# Mutating a nanobody against a winged helix-turn-helix domain

A tyrosine projects from a helix in the middle of this binding site, with a glutamate and a pair of threonines on one side and a patch of valines on the other. The target is a winged helix-turn-helix domain-containing protein from Clostridioides mangenotii, and the binder is a nanobody. Every structure and binding effect described here is a computer prediction, not a measurement.

Target sequence: MELVSGNDVYNNLITAINSNKDRPKLLKSILNYVESVNSTTFSKRGLTIDISKQETKFKKYEIKLTETEFNLLKFFMQNENRILTIEEISANVWGSEYYSNTNVVSVYVSYLRNKIDKKLDVKFIHTIGKRGYMFK

Starting nanobody: QVQLQESGGGLVQPGGSLRLSCTASESSSNILLMGWYRQISGKERELVARIMIFNNGPDYSDSVKGRFTITRDNTKNTVYLQMNSLKRGDTAVYYCNAVRLLSDETGEIWGQGTQVTVSS

Computed backbone of the complex, before any changes:
Amino acid sequence: MELVSGNDVYNNLITAINSNKDRPKLLKSILNYVESVNSTTFSKRGLTIDISKQETKFKKYEIKLTETEFNLLKFFMQNENRILTIEEISANVWGSEYYSNTNVVSVYVSYLRNKIDKKLDVKFIHTIGKRGYMFK
Amino acid sequence: QVQLQESGGGLVQPGGSLRLSCTASESSSNILLMGWYRQISGKERELVARIMIFNNGPDYSDSVKGRFTITRDNTKNTVYLQMNSLKRGDTAVYYCNAVRLLSDETGEIWGQGTQVTVSS
């Protein structure tokens, strides 16, 4: 997922409205803007998170995660289909690359795997050698 | 070998408080996490709270958030669980847990458990 500044997107839309150049393209841009600033849910193959409620579900069934486990899953789902390094995960979930916490990342990935992959008999979280992890 | 010594369990009325403590038998810089799990009769052991040693950051289950507080005394290698506003559903055996790094793999250490009973 790509984050775009709300002010920049909003100002670009106002400029396009004033120019009156392309109403169908403008409408599509407005819809994309609304979705980008209001996205509070992410879904993949039945697994869904709601960021505003800090809720995790598989289909209809709630999955109870701690705050740190939820933040880890959120980071994975926001960055699906690419390799996430230990340093990236540490920086975004724990706020620093510099801690000796690379083993804490693997421990929390194991906690997530136990609650999601193993419990649901699905594989979402993949170990990519020594490079890190991928959510797919 | 690291062993965990727990204390502080007991019988308390609903709304009451207890404080559990857990001390690791030796100071070890390879402990990554310490915390508490509980086993309610007839159910699987579940996380209550854990603390990340490198920044003392706490992590709680939803069922105890706001009522329980985990803290660490760095000088005594001891972790405390302050349990307030206790409910009958908190009745369980509470187990101290530690996660260590051993030669690029992790290992878990468990205490023997302490009974907490909430009853009136």

Numbering is sequential along each chain, with no antibody scheme applied. The central tyrosine is the target's Tyr108, which the binder initially meets with Leu33 in CDR1 and Arg50 and Asp59 in CDR2. Each variant mutates the running best and is compared with it.

## R50Y, D59E and L101F

Would this variant bind the target less well than the starting design?

Result: Yes, far less well, by prediction. The binder gives up Arg50's salt bridge to target Glu69, lengthens the Asp59 that hydrogen-bonds to target Thr66, Thr68 and Tyr108, and enlarges CDR3's Leu101 beside target Asn103. No reliable complex emerges, and the blame cannot be divided.

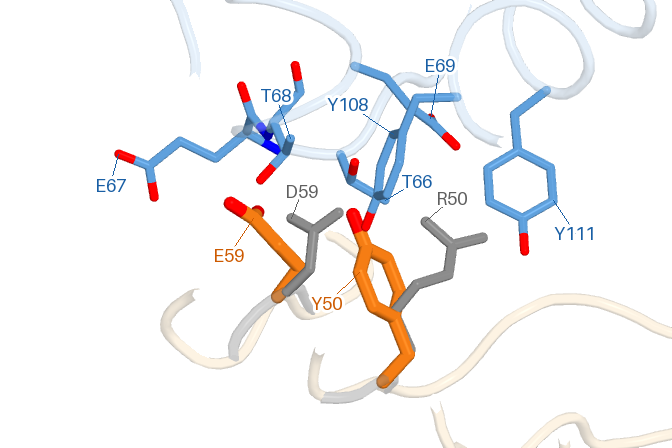
R50Y and D59E overlaid on the earlier pose near target Thr66, Glu69 and Tyr108, with old side chains gray, new ones orange and target residues blue. Dashes in these pictures mark polar contacts in a single prediction; the discussion ignores those that don't recur across predictions.

## L32K, D59S, L101I and T106V

Do these mutations raise, lower or preserve binding?

Result: They lower predicted binding sharply. Binder Leu32 and Leu101 had rested against target Asn103, and Thr106 had grazed target Val107. Serine may be too short to replace binder Asp59, but the model finds no dependable placement in which to check.

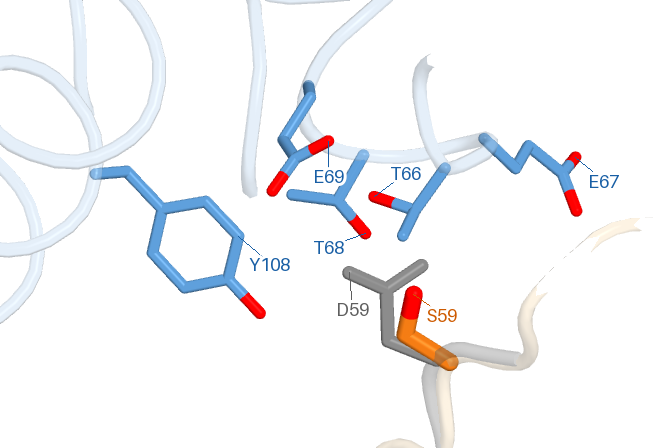
D59S overlaid on the earlier pose near target Thr66, Thr68 and Tyr108.

## G57S

How does G57S, in CDR2, look for binding?

Result: Promising: predicted binding improves, and this becomes the running best. Neither glycine nor serine holds a steady target contact, and binder Arg50 loses its hydrogen bond to target Tyr108. The contacts do not explain the gain.

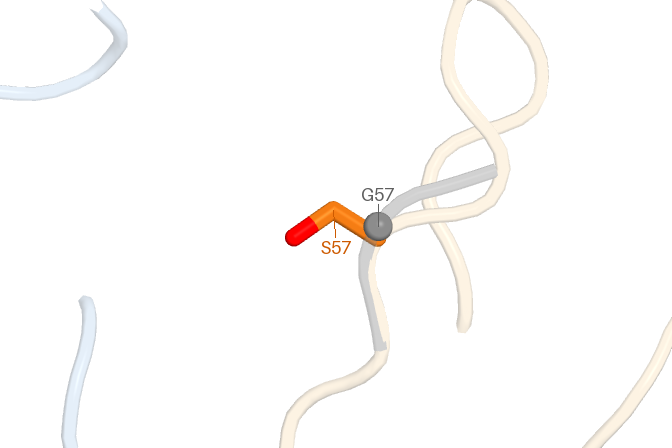
G57S, with no target residue close enough to draw.

## L33V, F54Q and D59W

These mutations would impair recognition of the target. True?

Result: True, predicted recognition suffers badly. Binder Leu33 had covered target Val107, Tyr108 and Tyr111, while CDR2's Phe54 lay against target Tyr98, Asn101 and Val104. Both lose hydrophobic surface, and a bulky ring replaces binder Asp59. The variant has no trustworthy pose.

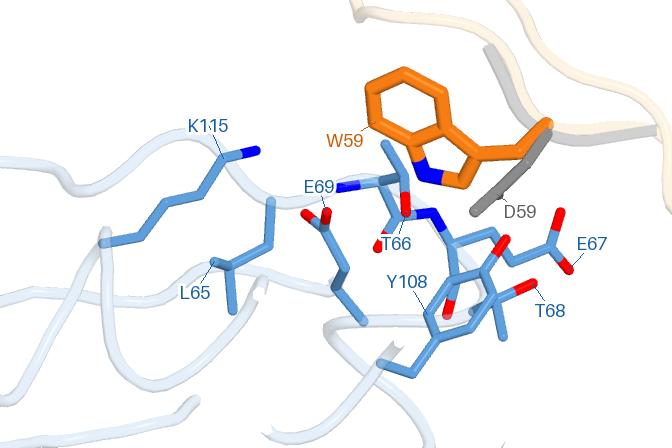
D59W overlaid on the earlier pose near target Thr66, Thr68 and Tyr108.

## D59N

Which direction does affinity move with D59N alone?

Result: Steeply downward in the prediction, with no convincing complex. Asparagine nearly matches aspartate in shape, but is neutral and trades an accepting oxygen for a donating amide group. The hydroxyls of target Thr66, Thr68 and Tyr108, along with the Thr68 backbone, apparently favor a carboxylate.

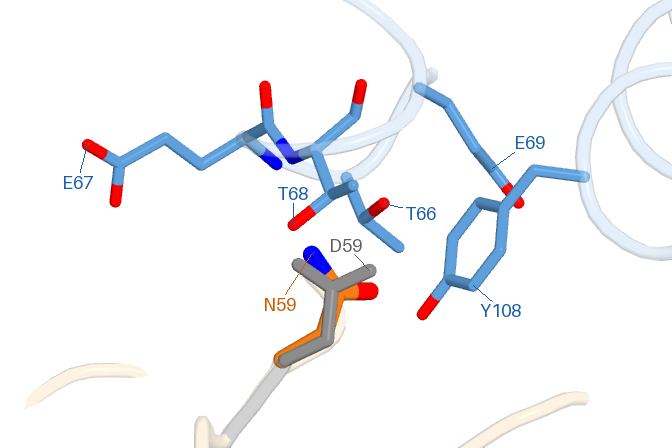
D59N overlaid on the earlier pose near target Thr66, Thr68 and Tyr108.

## L32D, L101G and E105S

How would these mutations change engagement with the target?

Result: They strengthen predicted engagement and are carried forward. Where the binder's leucines simply leaned on target Asn103, Asp32 now hydrogen-bonds to target Thr102 and the Asn103 backbone, and Gly101 bonds to Asn103 through its own backbone. Binder position 105 has no steady contact before or after.

The binder also gains a backbone hydrogen bond from Leu102 to target Ser106 and a salt bridge from Asp104 to target Arg113. Removing a side chain may let CDR3 settle closer, though no mutation here is isolated.

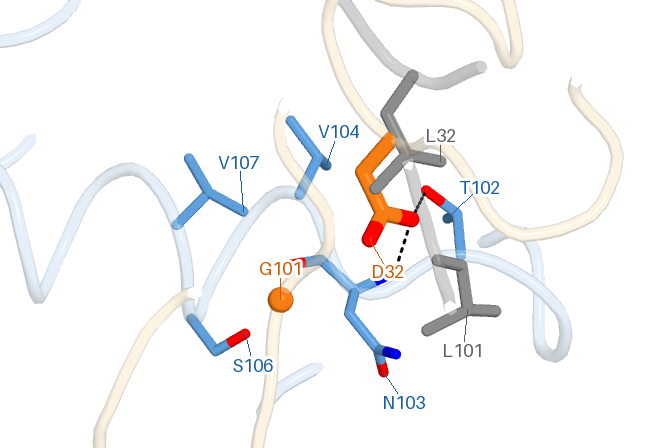
L32D and L101G beside target Thr102, Asn103 and Ser106.

## D32S, F54Q, N55D and T106S

Would this variant bind less well than the running best?

Result: Yes, it is predicted to bind less well. The pose shifts, and binder Ser32 bonds to target Asn103 but not Thr102. Binder Gln54 leaves target Tyr99, Thr102 and Val104 for Tyr98, and Ser106 lets go of target Val107. A new hydrogen bond from binder Asp55 to target Tyr99 apparently cannot compensate.

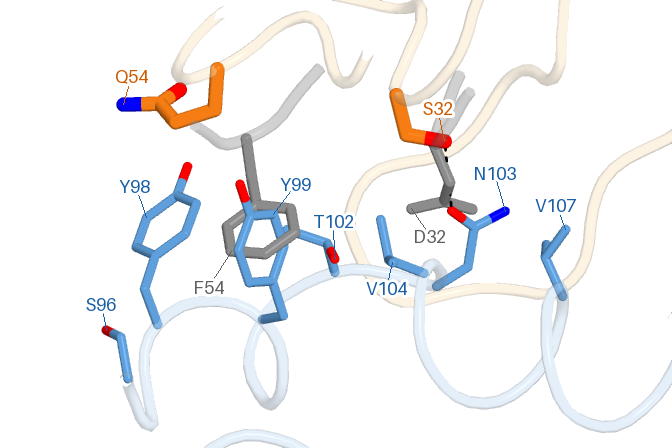
F54Q and D32S near target Tyr98, Tyr99, Thr102 and Asn103.

## S29F, F54A and N56D

Do these mutations raise, lower or preserve binding?

Result: They roughly preserve predicted binding, and the running best stands. Binder positions 29 and 56 have no steady contacts either way. Binder Ala54 loses the ring's contacts with target Tyr99, Thr102 and Val104, and Asp32 loses its hydrogen bonds. The contacts would suggest a cost, so the ring may matter less than it appears to.

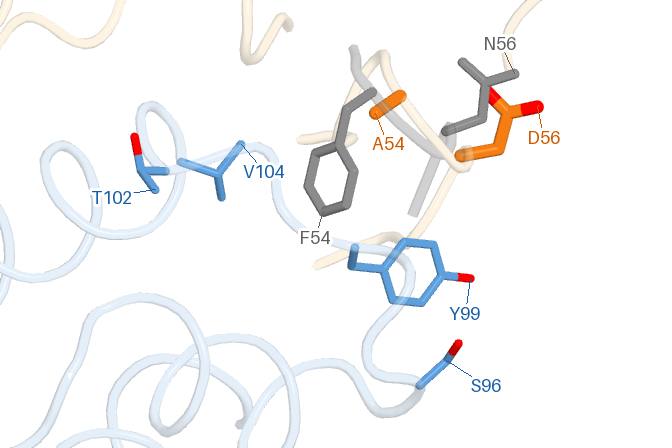
F54A and N56D with target Tyr99, Thr102 and Val104.

## R50Y

How does R50Y look on its own?

Result: Very poor; predicted binding deteriorates so far that no credible pose remains. Binder Arg50 lies along target Tyr111 and pairs with Glu69. Tyrosine could offer a surface to the first but no positive charge to the second, which suggests the salt bridge matters.

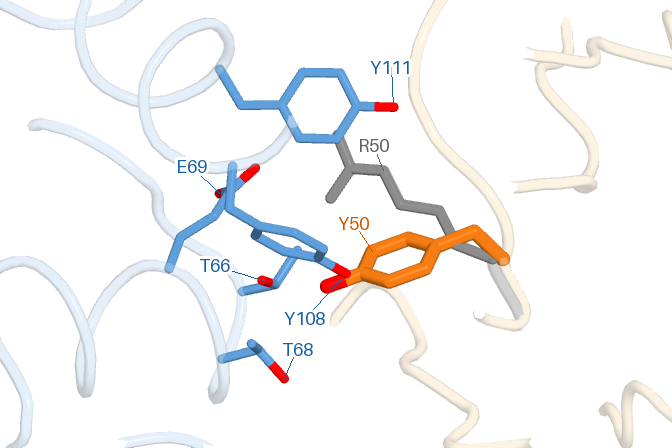
R50Y overlaid on the earlier pose near target Glu69, Tyr108 and Tyr111.

## S29F

S29F alone would impair recognition. True?

Result: Not true; predicted recognition stays about steady. Neither side chain at this CDR1 position keeps a target contact, so the added ring seems to have nothing to grip. It is not kept.

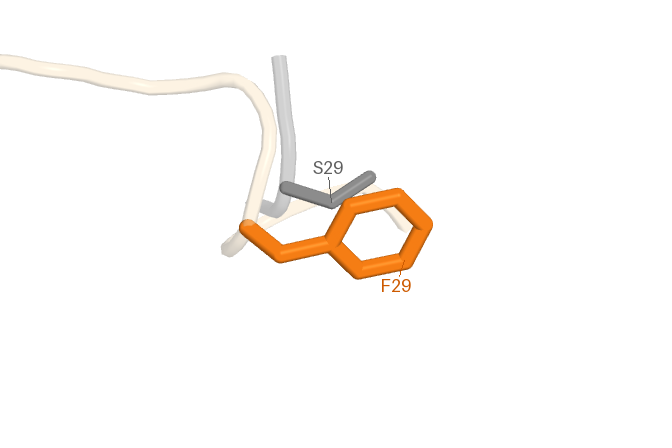
S29F, with no target residue within drawing range.

## D32T, R50A, F54W and G101D

Which direction does affinity move with this set?

Result: Far downward, as modelled. The binder shifts, with Thr32 and Asp101 meeting target Asn101 instead of Asn103, and Trp54 lying against target Glu97 and Tyr98. Binder Ala50 cannot pair with target Glu69, and framework Lys65 loses its salt bridge to target Glu67. New framework contacts with target Tyr111 seem a poor exchange.

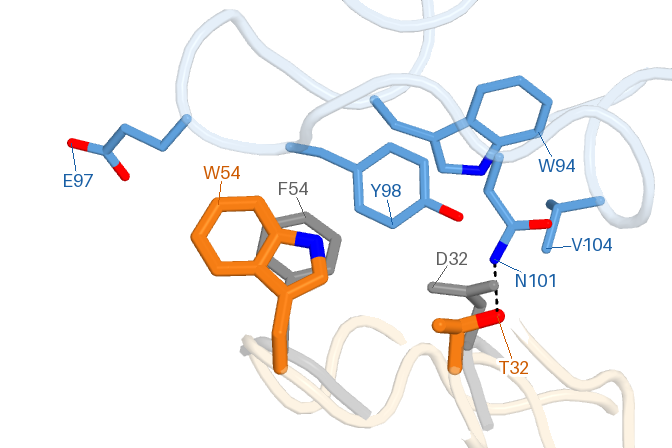
D32T and F54W near target Glu97, Tyr98 and Asn101, with the old binder overlaid on the new pose.

## F54R

How would F54R change engagement?

Result: It greatly weakens predicted engagement. Binder Arg54 rests on target Tyr98 instead of Tyr99, Thr102 and Val104. The pose moves, and binder Leu102 loses its backbone bond to target Ser106. Since alanine is tolerated in an earlier variant, the trouble is probably the long, charged newcomer more than the missing ring.

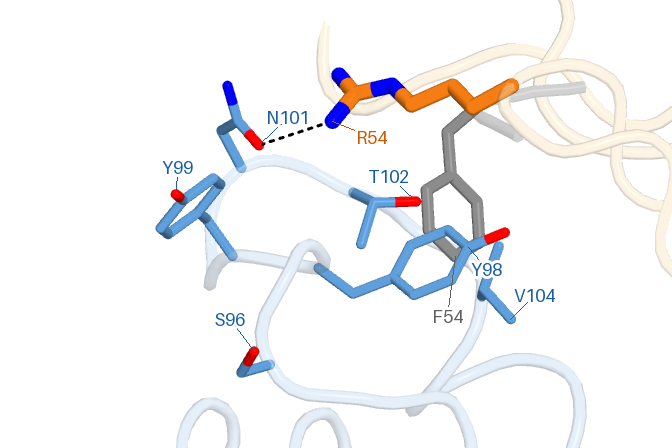
F54R near target Tyr98, Tyr99, Thr102 and Val104.

## R50L, D104E and T106P

Would this variant bind less well than the running best?

Result: Yes, predicted binding is much weaker. Binder Leu50 touches target Tyr108 and Tyr111 but cannot pair with Glu69. In CDR3, Glu104 loses the aspartate's salt bridge to target Arg113 and hydrogen bond to Thr127, despite having the same charge. Binder Pro106 leaves target Val107. Any of these losses could contribute.

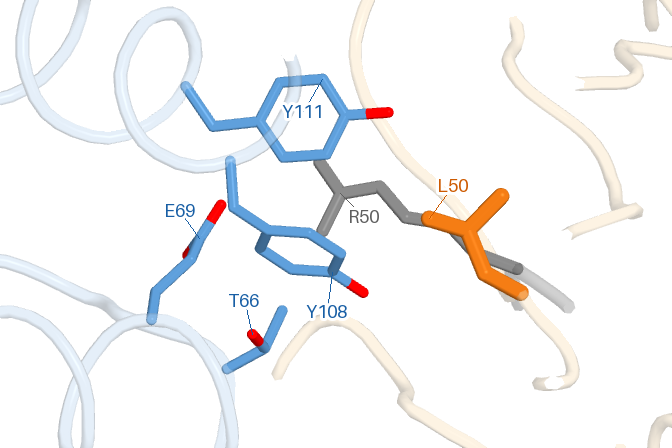
R50L beside target Glu69, Tyr108 and Tyr111.

## R50N, F54M, D59T and G101P

Do these mutations raise, lower or preserve binding?

Result: They lower predicted binding severely, leaving no reliable pose. The binder loses the charges facing target Glu69 and Thr68, swaps its ring near target Tyr99 for a flexible chain, and constrains the backbone that bonded to target Asn103. The charges are likely suspects, given R50Y and D59N.

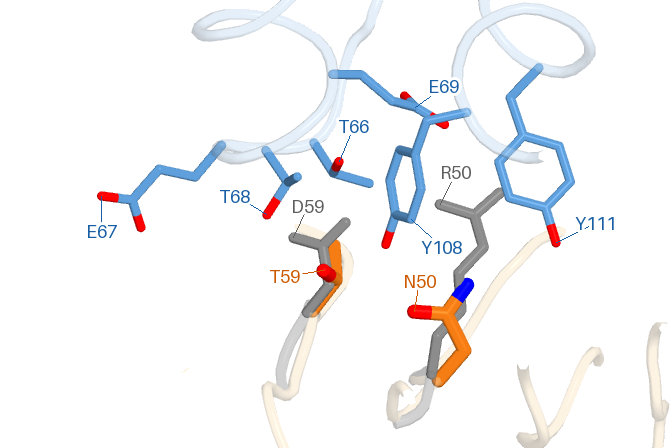
D59T and R50N overlaid on the earlier pose near target Thr66, Thr68, Glu69 and Tyr108.

## N55I, D59E, G101Y and S103Q

How does this combination look for binding?

Result: Poor, with a large predicted decline. Binder Glu59 keeps the aspartate's hydrogen bonds, so the cause may lie elsewhere. Binder Tyr101 presses against target Asn103 and Ser106 without glycine's backbone bond, and Asp32 loses its bonds to target Thr102 and the Asn103 backbone. Binder positions 55 and 103 give up faint contacts with target Tyr99 and Tyr133, respectively.

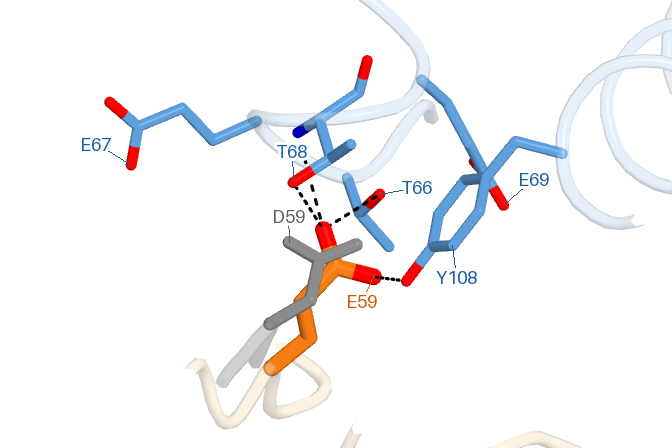
D59E beside target Thr66, Thr68 and Tyr108.

## D32A, F54L, R100H and D104E

These mutations would impair recognition. True?

Result: True, predicted recognition is heavily impaired. Binder Ala32 has no side-chain oxygen for target Thr102 or Asn103, Leu54 moves to target Tyr98, and His100 merely trades a light touch on target Val107 for one on Asn103. Binder Glu104 again misses target Arg113 and Thr127, hinting that length matters there.

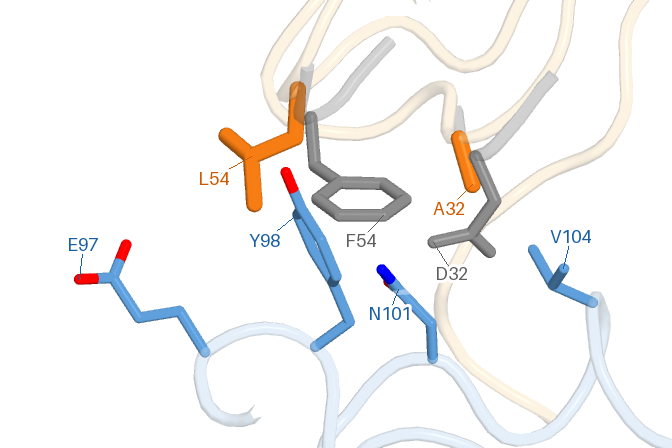
F54L and D32A near target Tyr98, Asn101 and Val104, with the old binder overlaid on the new pose.

## L33Y, G101L, D104N and T106F

Which direction does affinity move here?

Result: Sharply downward by prediction, with no dependable complex. Larger side chains at binder positions 33, 101 and 106 may crowd the target helix bearing Asn103, Val104 and Val107. Binder Asn104 also lacks the charge that paired with target Arg113. These effects cannot be separated.

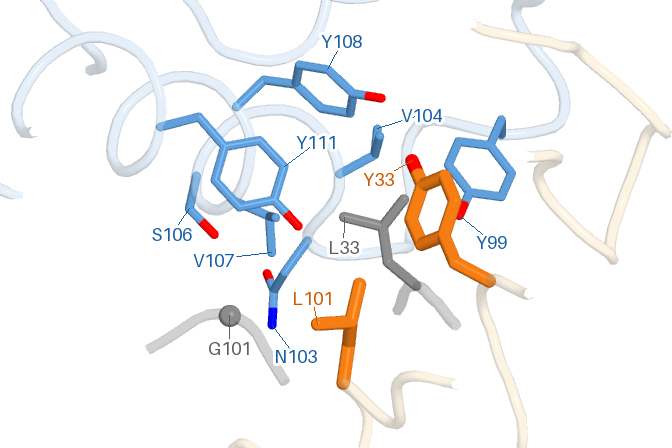
L33Y and G101L overlaid on the earlier pose near target Asn103, Val104, Val107 and Tyr108.

## M52V, F54A, N56D and G107E

How would these mutations change engagement?

Result: They strengthen predicted engagement and are kept. In CDR2, Val52 retains methionine's contact with target Val104 but drops Trp94 and Tyr108. Binder Ala54 touches target Tyr99 and Thr102, and Asn55 settles against Tyr99. Binder positions 56 and 107 have no steady contact before or after.

Smaller side chains may seat CDR2 better. F54A and N56D give no gain alongside S29F, so M52V or G107E probably contributes, though neither is tested alone.

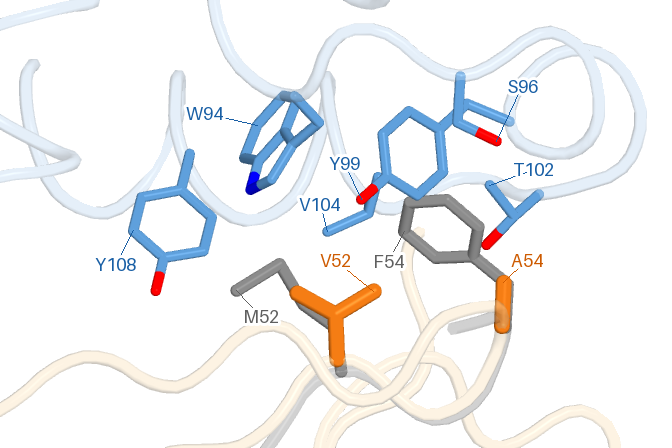
F54A and M52V near target Trp94, Tyr99, Thr102 and Val104.

## The resulting design

The overall best carries L32D, M52V, F54A, N56D, G57S, L101G, E105S and G107E. It is predicted to bind far better than the start, with a confidently modelled interface.

Final nanobody: QVQLQESGGGLVQPGGSLRLSCTASESSSNIDLMGWYRQISGKERELVARIVIANDSPDYSDSVKGRFTITRDNTKNTVYLQMNSLKRGDTAVYYCNAVRGLSDSTEEIWGQGTQVTVSS

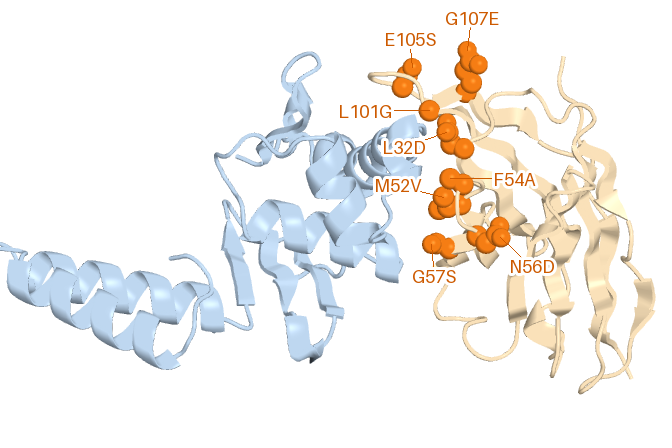
The final complex, with the target pale blue, the binder pale orange and side chains that differ from the start as orange spheres.

## What this target wants from a binder

The predictions most clearly favor two charges in CDR2: Asp59 for target Thr66, Thr68 and Tyr108, and Arg50 for target Glu69. Every variant that replaces either fares far worse, including a single mutation at each. Binder Lys65 adds a salt bridge to target Glu67.

Along the target's central helix, the predictions favor hydrophobic Leu33 against Val107, Tyr108 and Tyr111, with Val99 and Thr106 also meeting Val107. Around target Thr102, Asn103 and Ser106, they favor binder Asp32 and a close CDR3 backbone with Gly101, while binder Asp104 reaches target Arg113 and Thr127. Compact Val52 and Ala54 suit the patch around target Tyr99 and Val104. These preferences are less certain, since they come from combined mutations or contacts alone.

The predictions argue against removing the charge at binder position 50 or 59 and against arginine at 54. More tentatively, they disfavor adding bulk at 101 or lengthening the acid at 104.